Designing a minibinder against archaeal ribonuclease P protein component 2

The binder covers a largely hydrophobic surface on ribonuclease P protein component 2, where phenylalanines and aliphatic side chains on the target's helices lie beside a strand, with a few polar groups around them. The starting design, an 80-residue minibinder, meets this surface mainly through its first and third helices.

Target sequence: MKITKSKKATIPAAHRDKKRYVLFEVLNADLGEKDFYFGFWIELLSFFGSKGLAEINPKIVLYKNNKAIVKCKRGKEVELIAGTAFIEKIRNKKVIINPLLTSGTIKTIKEFAGFDTTKRVENEEKLVKETKSVNKK

Starting binder: MSEEEVQALKLEIATLFAEIMVFPQTKKEVERRAKRVKELKKIPEFKEVMKKMKRFVRGLKSYKGGRKEVKEFLRLVNED

Predicted structure:
Amino acid sequence: MKITKSKKATIPAAHRDKKRYVLFEVLNADLGEKDFYFGFWIELLSFFGSKGLAEINPKIVLYKNNKAIVKCKRGKEVELIAGTAFIEKIRNKKVIINPLLTSGTIKTIKEFAGFDTTKRVENEEKLVKETKSVNKK
Amino acid sequence: MSEEEVQALKLEIATLFAEIMVFPQTKKEVERRAKRVKELKKIPEFKEVMKKMKRFVRGLKSYKGGRKEVKEFLRLVNED
């Protein structure tokens, strides 16, 4: 049964990118980049099978300090998050894969996952490539 | 319940939780999804599925987008 309840809509306005980003945080264990890359993929493949995983097409864009930015096909972020709900261990370490935010732009995600505390400081980084050259004080 | 049916149950439950996080929600939409989860509680395998999701649910308490809706959803689901 195909799932088509992702709205009937294509959203063709502006021929936007066909991708979305999800920020995940890894809790309860420190995982290295390699461990996360392979463990995350293995767990999702096990849950969805190769066909289902291909439809989501997750790609880890960045992994740093136990946070992962994962790109997926637009409209598949719900499935991606749902699949992570059943990940209990990666590399024999018990983990929580905690979704923090979804967005259509990686800038928003990077700002949220920046080094500042998350007290509504999404504008703190002023991220845009002058992400740090610019001061606005 | 077959393995296929258990997999479908897992996906439906986790999808209800994920939808609360991803989509803008009215109060009625939060309530509708919580009601569906409570209906699924009647399925014997539900308890075992939720045990497997325990770590995921714990992590949701710190989800940044839609935090109010997530908290209300969790409250309603645990009601009773």
């Amino acid at each position: 049964m195909k799932i088509t309840k992702s709205k009937k809509a294509t959203i063709p306005a502006a021929h936007r990118d066909k991708k979305r980003y999800v920020l995940f945080e890894v809790l309860n264990a420190d995982l290295g980049e390699k461990d996360f890359y392979f463990g995350f993929w293995i767990e999702l493949l096990s849950f969805f099978g190769s066909k289902g995983l291909a439809e989501i097409n997750p790609k880890i864009v960045l992994y740093k300090n136990n946070k992962a930015i994962v790109k997926c096909k637009r409209g598949k972020e719900v499935e991606l998050i749902a699949g992570t709900a059943f990940i209990e261990k990666i590399r024999n370490k018990k983990v929580i894969i905690n979704p923090l935010l979804t967005s259509g732009t990686i800038k928003t995600i990077k700002e949220f996952a920046g080094f500042d505390t998350t007290k509504r400081v999404e504008n703190e980084e002023k991220l845009v490539k002058e992400t740090k050259s610019v001061n606005k004080k | 319940m077959s393995e296929e049916e258990v997999q479908a149950l897992k996906l439906e439950i986790a999808t209800l939780f994920a939808e609360i996080m991803v989509f803008p929600q009215t109060k009625k939409e939060v309530e509708r999804r919580a009601k569906r989860v409570k209906e699924l509680k009647k399925i014997p395998e539900f308890k075992e599925v939720m045990k497997k999701m325990k770590r995921f649910v714990r992590g949701l308490k710190s989800y940044k987008g839609g935090r109010k809706e997530v908290k209300e959803f969790l409250r309603l689901v645990n009601e009773d």

All structures and binding outcomes here come from computation, not from experiment. Each candidate adds mutations to the template, the best binder so far, and is compared with it. The template changes only when a candidate ranks better.

1. Problem: Binder Arg33, in helix 2, has no lasting target contact, while Lys52, in helix 3, rests on target Phe86. What do R33K and K52R do? Solution: The candidate ranks far worse. Arg52 keeps Phe86, and both it and binder Arg55 form salt bridges with target Glu88; Lys33 makes no lasting contact. Binder Met21 loses target Pro99, so the new charge pairs may come at the expense of hydrophobic packing.

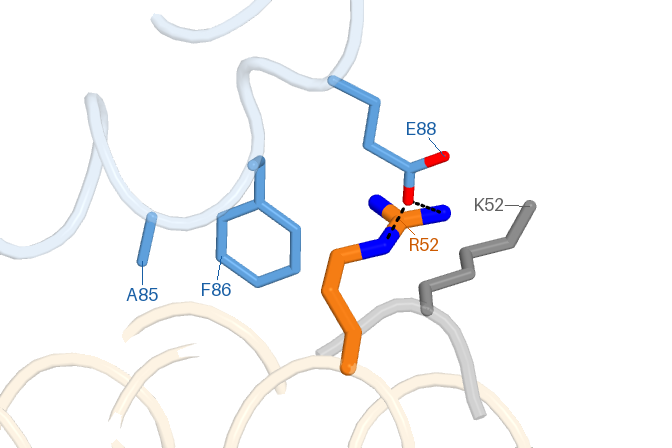
K52R beside target Ala85, Phe86 and Glu88, with the old binder laid onto the new pose (old side chain gray, new one orange, target residues blue). The close-ups each come from a single predicted structure, whose polar contacts are dashed; a bond that most other predictions lack is treated as absent in the text.

2. Problem: Binder Glu19, in helix 1, touches target Val78. Arg55, in helix 3, lies against target Ile96 and the like-charged Lys94. How do E19Q and R55A fare? Solution: Predicted binding is much weaker. The pose shifts, Gln19 only grazes Val78, and Ala55 loses touch with the target. Arginine's long side chain may contribute more than the charge repulsion costs.

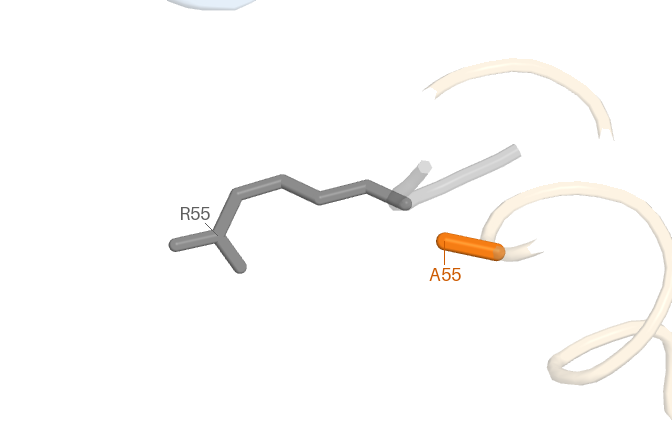
R55A, with the old binder laid onto the new pose and no target residue near enough to draw.

3. Problem: Binder Glu19 and Phe23, in the loop after helix 1, both contact target Val78. What follows from E19Q and F23M? Solution: This pair ranks worse. Both new residues still reach Val78, but binder Val22 no longer does. Flexible methionine may support this patch less well than a ring, though either mutation could be responsible.

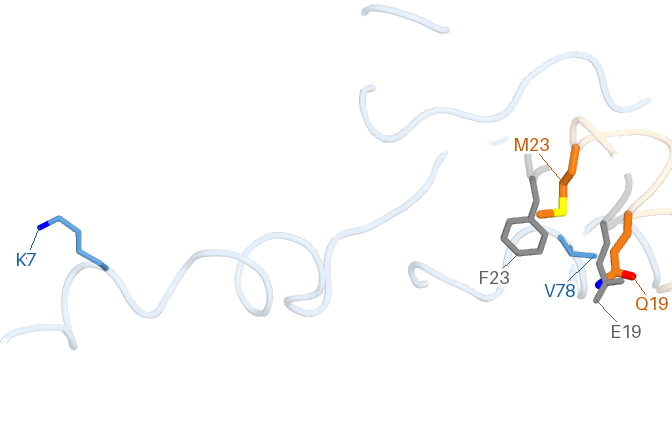
F23M and E19Q with target Lys7 and Val78.

4. Problem: Binder Ala14, in helix 1, sits against target Ala82 and Phe86, while Leu60, in helix 3, brushes target Asn98. What about A14G and L60A? Solution: The candidate is predicted to bind more tightly and becomes the template. Gly14 only skims Ala82 and Phe86, and Ala60 skims target Ile96 and Asn98. Smaller residues might ease crowding, but some packing is lost elsewhere, and the contacts do not explain the gain.

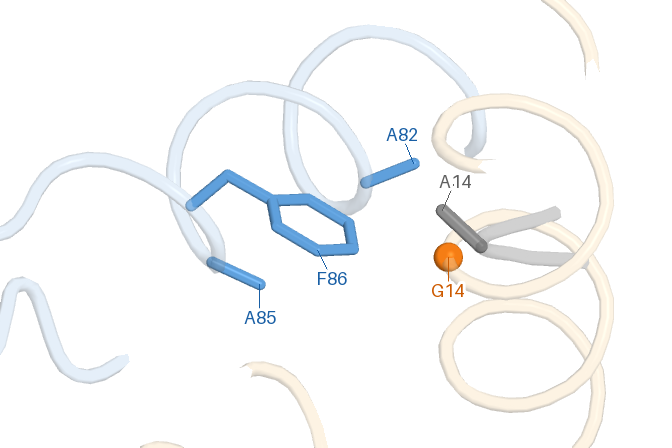
A14G with target Ala82, Ala85 and Phe86.

5. Problem: In binder helix 3, Phe56 lies on target Ala85 and Pro99, and Ser62 grazes target Asn98, Pro99 and Leu100. How do F56Y and S62L compare? Solution: They rank worse. Tyr56 hydrogen-bonds to the backbone of target Ile97 and trades Pro99 for Ile96, while Leu62 only brushes Asn98. The hydroxyl may draw the ring away from a more favorable nonpolar seat.

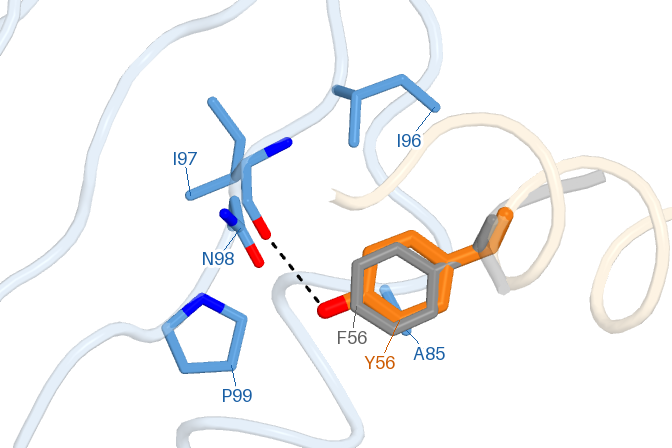
F56Y among target Ala85, Ile96, Ile97, Asn98 and Pro99.

6. Problem: Binder Lys10, in helix 1, contacts target Phe47 and Phe86, and Ala60 lightly touches target Ile96 and Asn98. What do K10F and A60V bring? Solution: Predicted binding tightens, and both mutations join Gly14 in the template. Phe10 meets the same phenylalanines, Val60 settles against Asn98, and binder Met21 gains target Ile81, Leu100 and Leu101. A ring plausibly suits those aromatic neighbors better than charged lysine, although the mutations' effects are not separated.

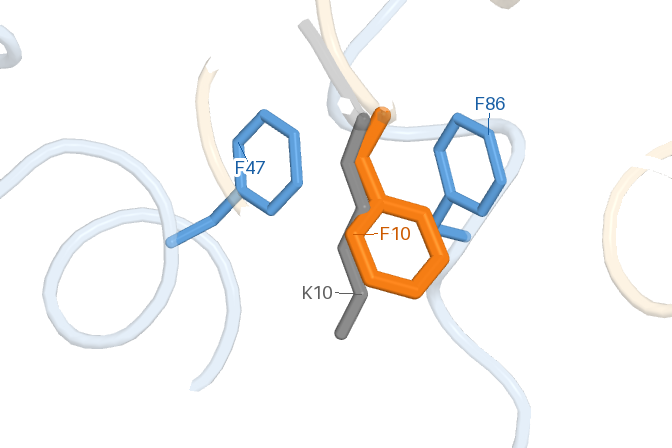
K10F with target Phe47 and Phe86.

7. Problem: Binder Arg55 now rests against target Glu88, and Gly59, also in helix 3, skims target Leu27 and Ile96. What happens with R55Q and G59A? Solution: The ranking is far worse. Ala59 gains packing against Ile96, but Gln55 has no stable partner, and binder Met21 loses target Ile81, Leu100 and Leu101. Either the shorter side chain or the added methyl could unsettle the fit.

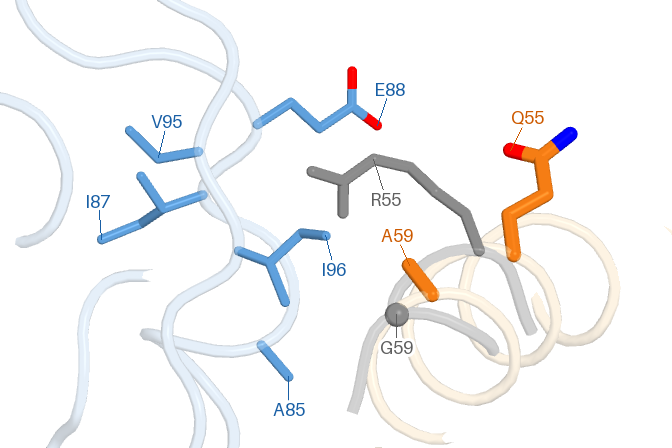
R55Q and G59A with target Ala85, Ile87, Glu88, Val95 and Ile96.

8. Problem: Binder Phe23 touches target Val78, and Arg55 touches target Glu88. Where do F23H and R55N lead? Solution: The candidate is predicted to bind much more weakly. His23 leaves Val78 and just brushes target Glu77, while Asn55 contacts target Ile96 instead of Glu88. Binder Met21 again loses packing. Histidine may be too polar for Val78, and asparagine too short to replace arginine.

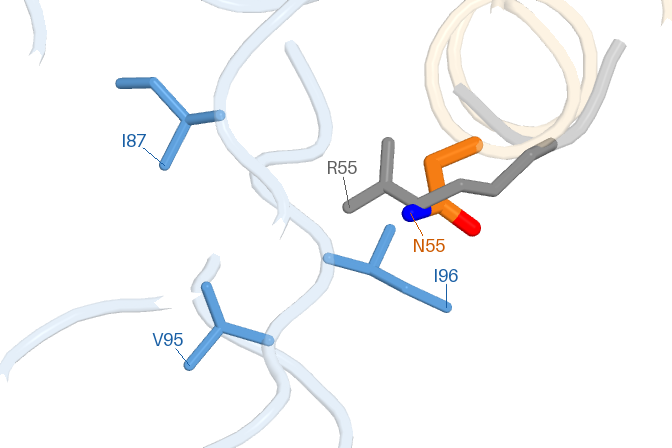
R55N near target Ile87, Val95 and Ile96, with the old binder laid onto the new pose.

9. Problem: Binder Phe10 contacts target Phe47 and Phe86, while Tyr63, in helix 3, has no lasting partner in this template. What is the effect of F10K and Y63F? Solution: The result ranks worse. Lys10 keeps both phenylalanines and Phe63 reaches target Pro99, but binder Met21 loses target Ile81 and Leu101, and binder Arg67 loses its hydrogen bond to target Asn98. This fits a preference for phenylalanine at position 10 without isolating it.

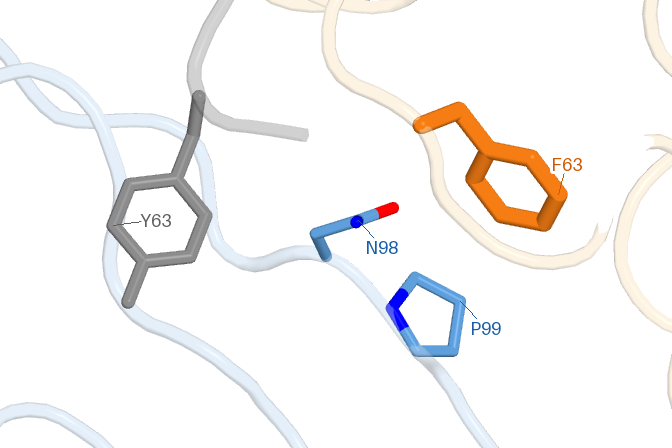
Y63F near target Asn98 and Pro99, with the old binder laid onto the new pose.

10. Problem: Binder Ala18, in helix 1, nestles against target Val78 and Ile81; Met53, in helix 3, meets target Ala85 and Phe86. How do A18V and M53V fare? Solution: They rank far worse, and the complex cannot be modelled reliably. Valine may crowd position 18 or lack methionine's reach at 53, and its branching suits helices less well.

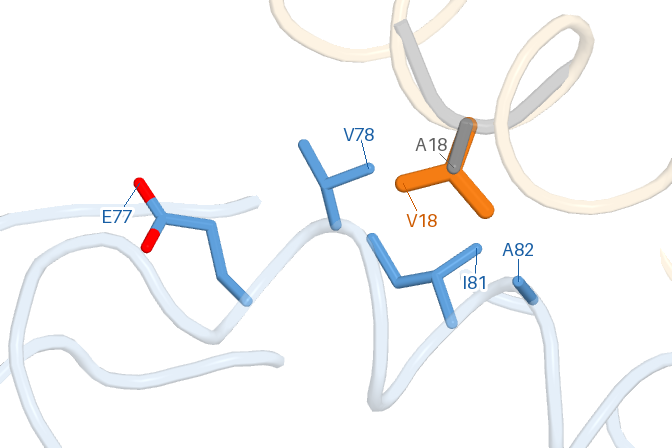
A18V laid onto the template's pose, with target Glu77, Val78, Ile81 and Ala82.

11. Problem: Binder Leu11, in helix 1, contacts target Phe47 and Phe48, and Arg55 meets target Glu88. What do L11I and R55K do? Solution: Predicted binding weakens greatly. Ile11 keeps only Phe47, and Lys55 finds no stable contact. Both mutations preserve chemical class, so shape and reach probably matter beyond hydrophobicity or charge.

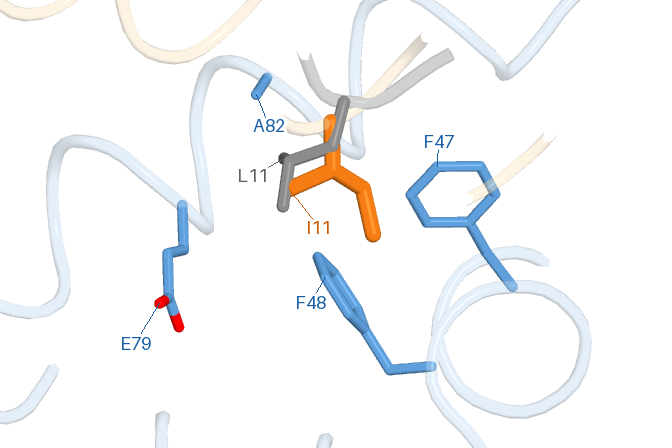
L11I with target Phe47, Phe48, Glu79 and Ala82.

12. Problem: Binder Met21, in helix 1, contacts target Ile81, Pro99, Leu100 and Leu101. Arg67, in a binder loop, hydrogen-bonds to target Asn98 and the Pro99 backbone. What follows from M21S and R67K? Solution: This candidate ranks far worse. Neither new residue holds on to the target. Serine is probably too small and polar for the hydrophobic patch, and lysine lacks arginine's broad hydrogen-bonding head.

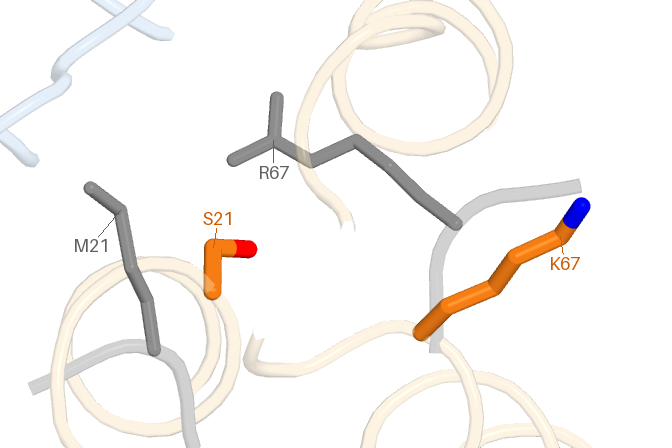
M21S and R67K, with the old binder laid onto the new pose and no target residue near enough to draw.

13. Problem: Binder Lys52 lies on target Phe86, and Arg55 on target Glu88. What about K52Q and R55T? Solution: Much weaker binding is predicted. Gln52 retains Phe86, but Thr55 merely grazes target Ile96. Losing arginine's reach, or positive charge near Glu88, may be the cause.

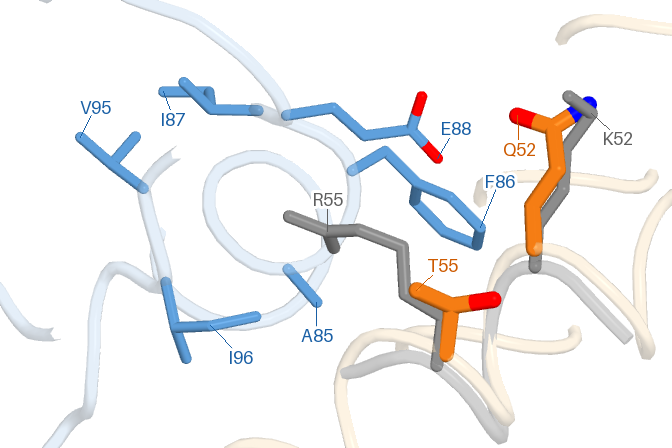
R55T and K52Q with target Ala85, Phe86, Glu88 and Ile96.

14. Problem: Binder Met21 spans target Ile81 and Pro99 through Leu101, while Phe56 covers target Ala85, Ile96 and Pro99. How do M21V and F56L compare? Solution: They rank far worse, with no dependable placement of the binder. Both replacements are hydrophobic but smaller, and may leave gaps between the target's helix and strand.

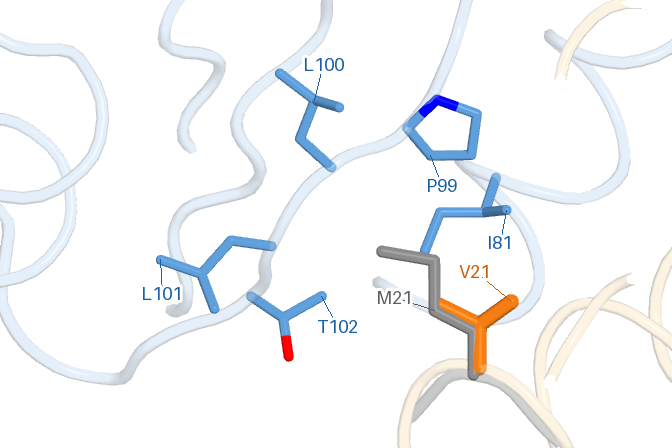
M21V laid onto the template's pose, with target Ile81, Pro99, Leu100 and Leu101.

15. Problem: Binder Phe10 meets target Phe47 and Phe86, and Arg55 meets target Glu88. What happens with F10W and R55L? Solution: The candidate ranks far worse, and its position on the target is uncertain. Tryptophan could be too bulky, but every other candidate lacking Arg55 also falls sharply, so leucine may be enough to explain it.

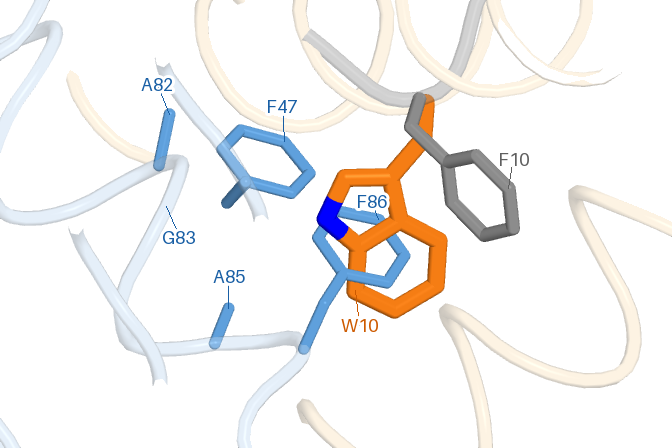
F10W laid onto the template's pose, with target Phe47, Ala82 and Phe86.

16. Problem: Binder Gly14 lightly touches target Ala82 and Phe86, and Arg55 lies against target Glu88. What do G14D and R55Q bring? Solution: The pair is predicted to bind far more weakly, and no reliable complex emerges. Aspartate would likely force a charge into a tight nonpolar space. R55Q still allows a modelled complex in candidate 7, which casts suspicion on Asp14 for the lost pose.

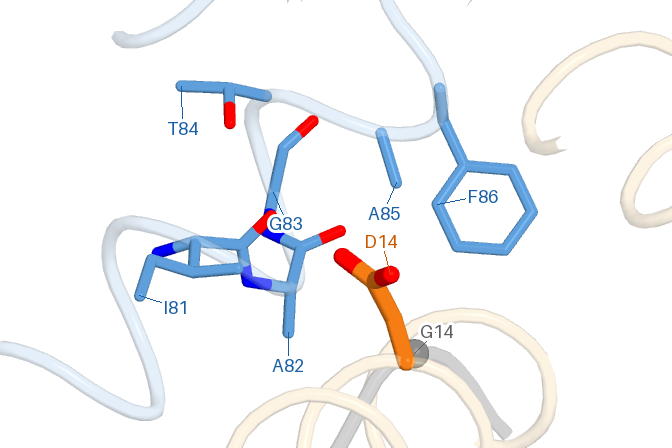
G14D laid onto the template's pose, with target Ile81, Ala82, Ala85 and Phe86.

The best design is candidate 6, which differs from the start by K10F, A14G and L60V. It ranks better than the starting binder, and its interface is predicted with confidence.

Final binder: MSEEEVQALFLEIGTLFAEIMVFPQTKKEVERRAKRVKELKKIPEFKEVMKKMKRFVRGVKSYKGGRKEVKEFLRLVNED

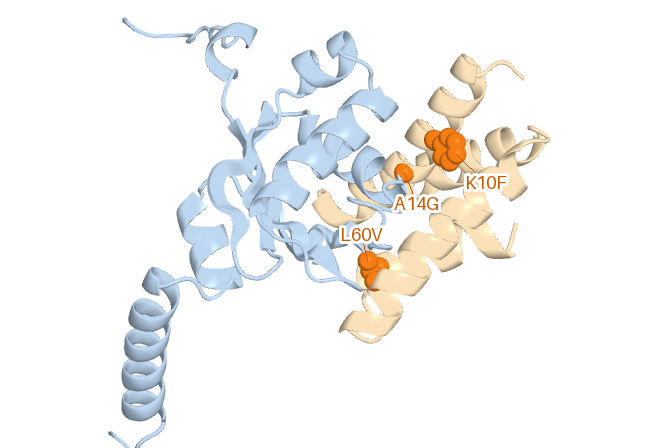
The final complex, with the target pale blue, the binder pale orange and the side chains that differ from the start as orange spheres.

The predictions favor closely fitted hydrophobic side chains, though paired mutations make each single-position preference an inference. In binder helix 1, Phe10 and Leu11 cover the target's Phe47, Phe48 and Phe86, with Gln7 hydrogen-bonding to the Phe47 backbone. Positions 14 and 18 appear to need small residues, glycine and alanine, where the target helix comes close. Binder Val22 and Phe23 cover target Val78, while the long side chains of Met21 and Met53 and the ring of Phe56 fill the surface from target Ile81 and Phe86 across to the strand around Pro99.

Around this core, the predictions favor binder Lys52 against target Phe86, Val60 against Asn98, and Arg67 for hydrogen bonds to Asn98 and the Pro99 backbone. The most consistent pattern concerns binder Arg55, beside target Glu88: every candidate replacing it ranks far worse, even with lysine. The predictions argue against shortening these long side chains, adding bulk or charge at positions 14 and 18, and trading hydrophobic packing for a new salt bridge or hydrogen bond.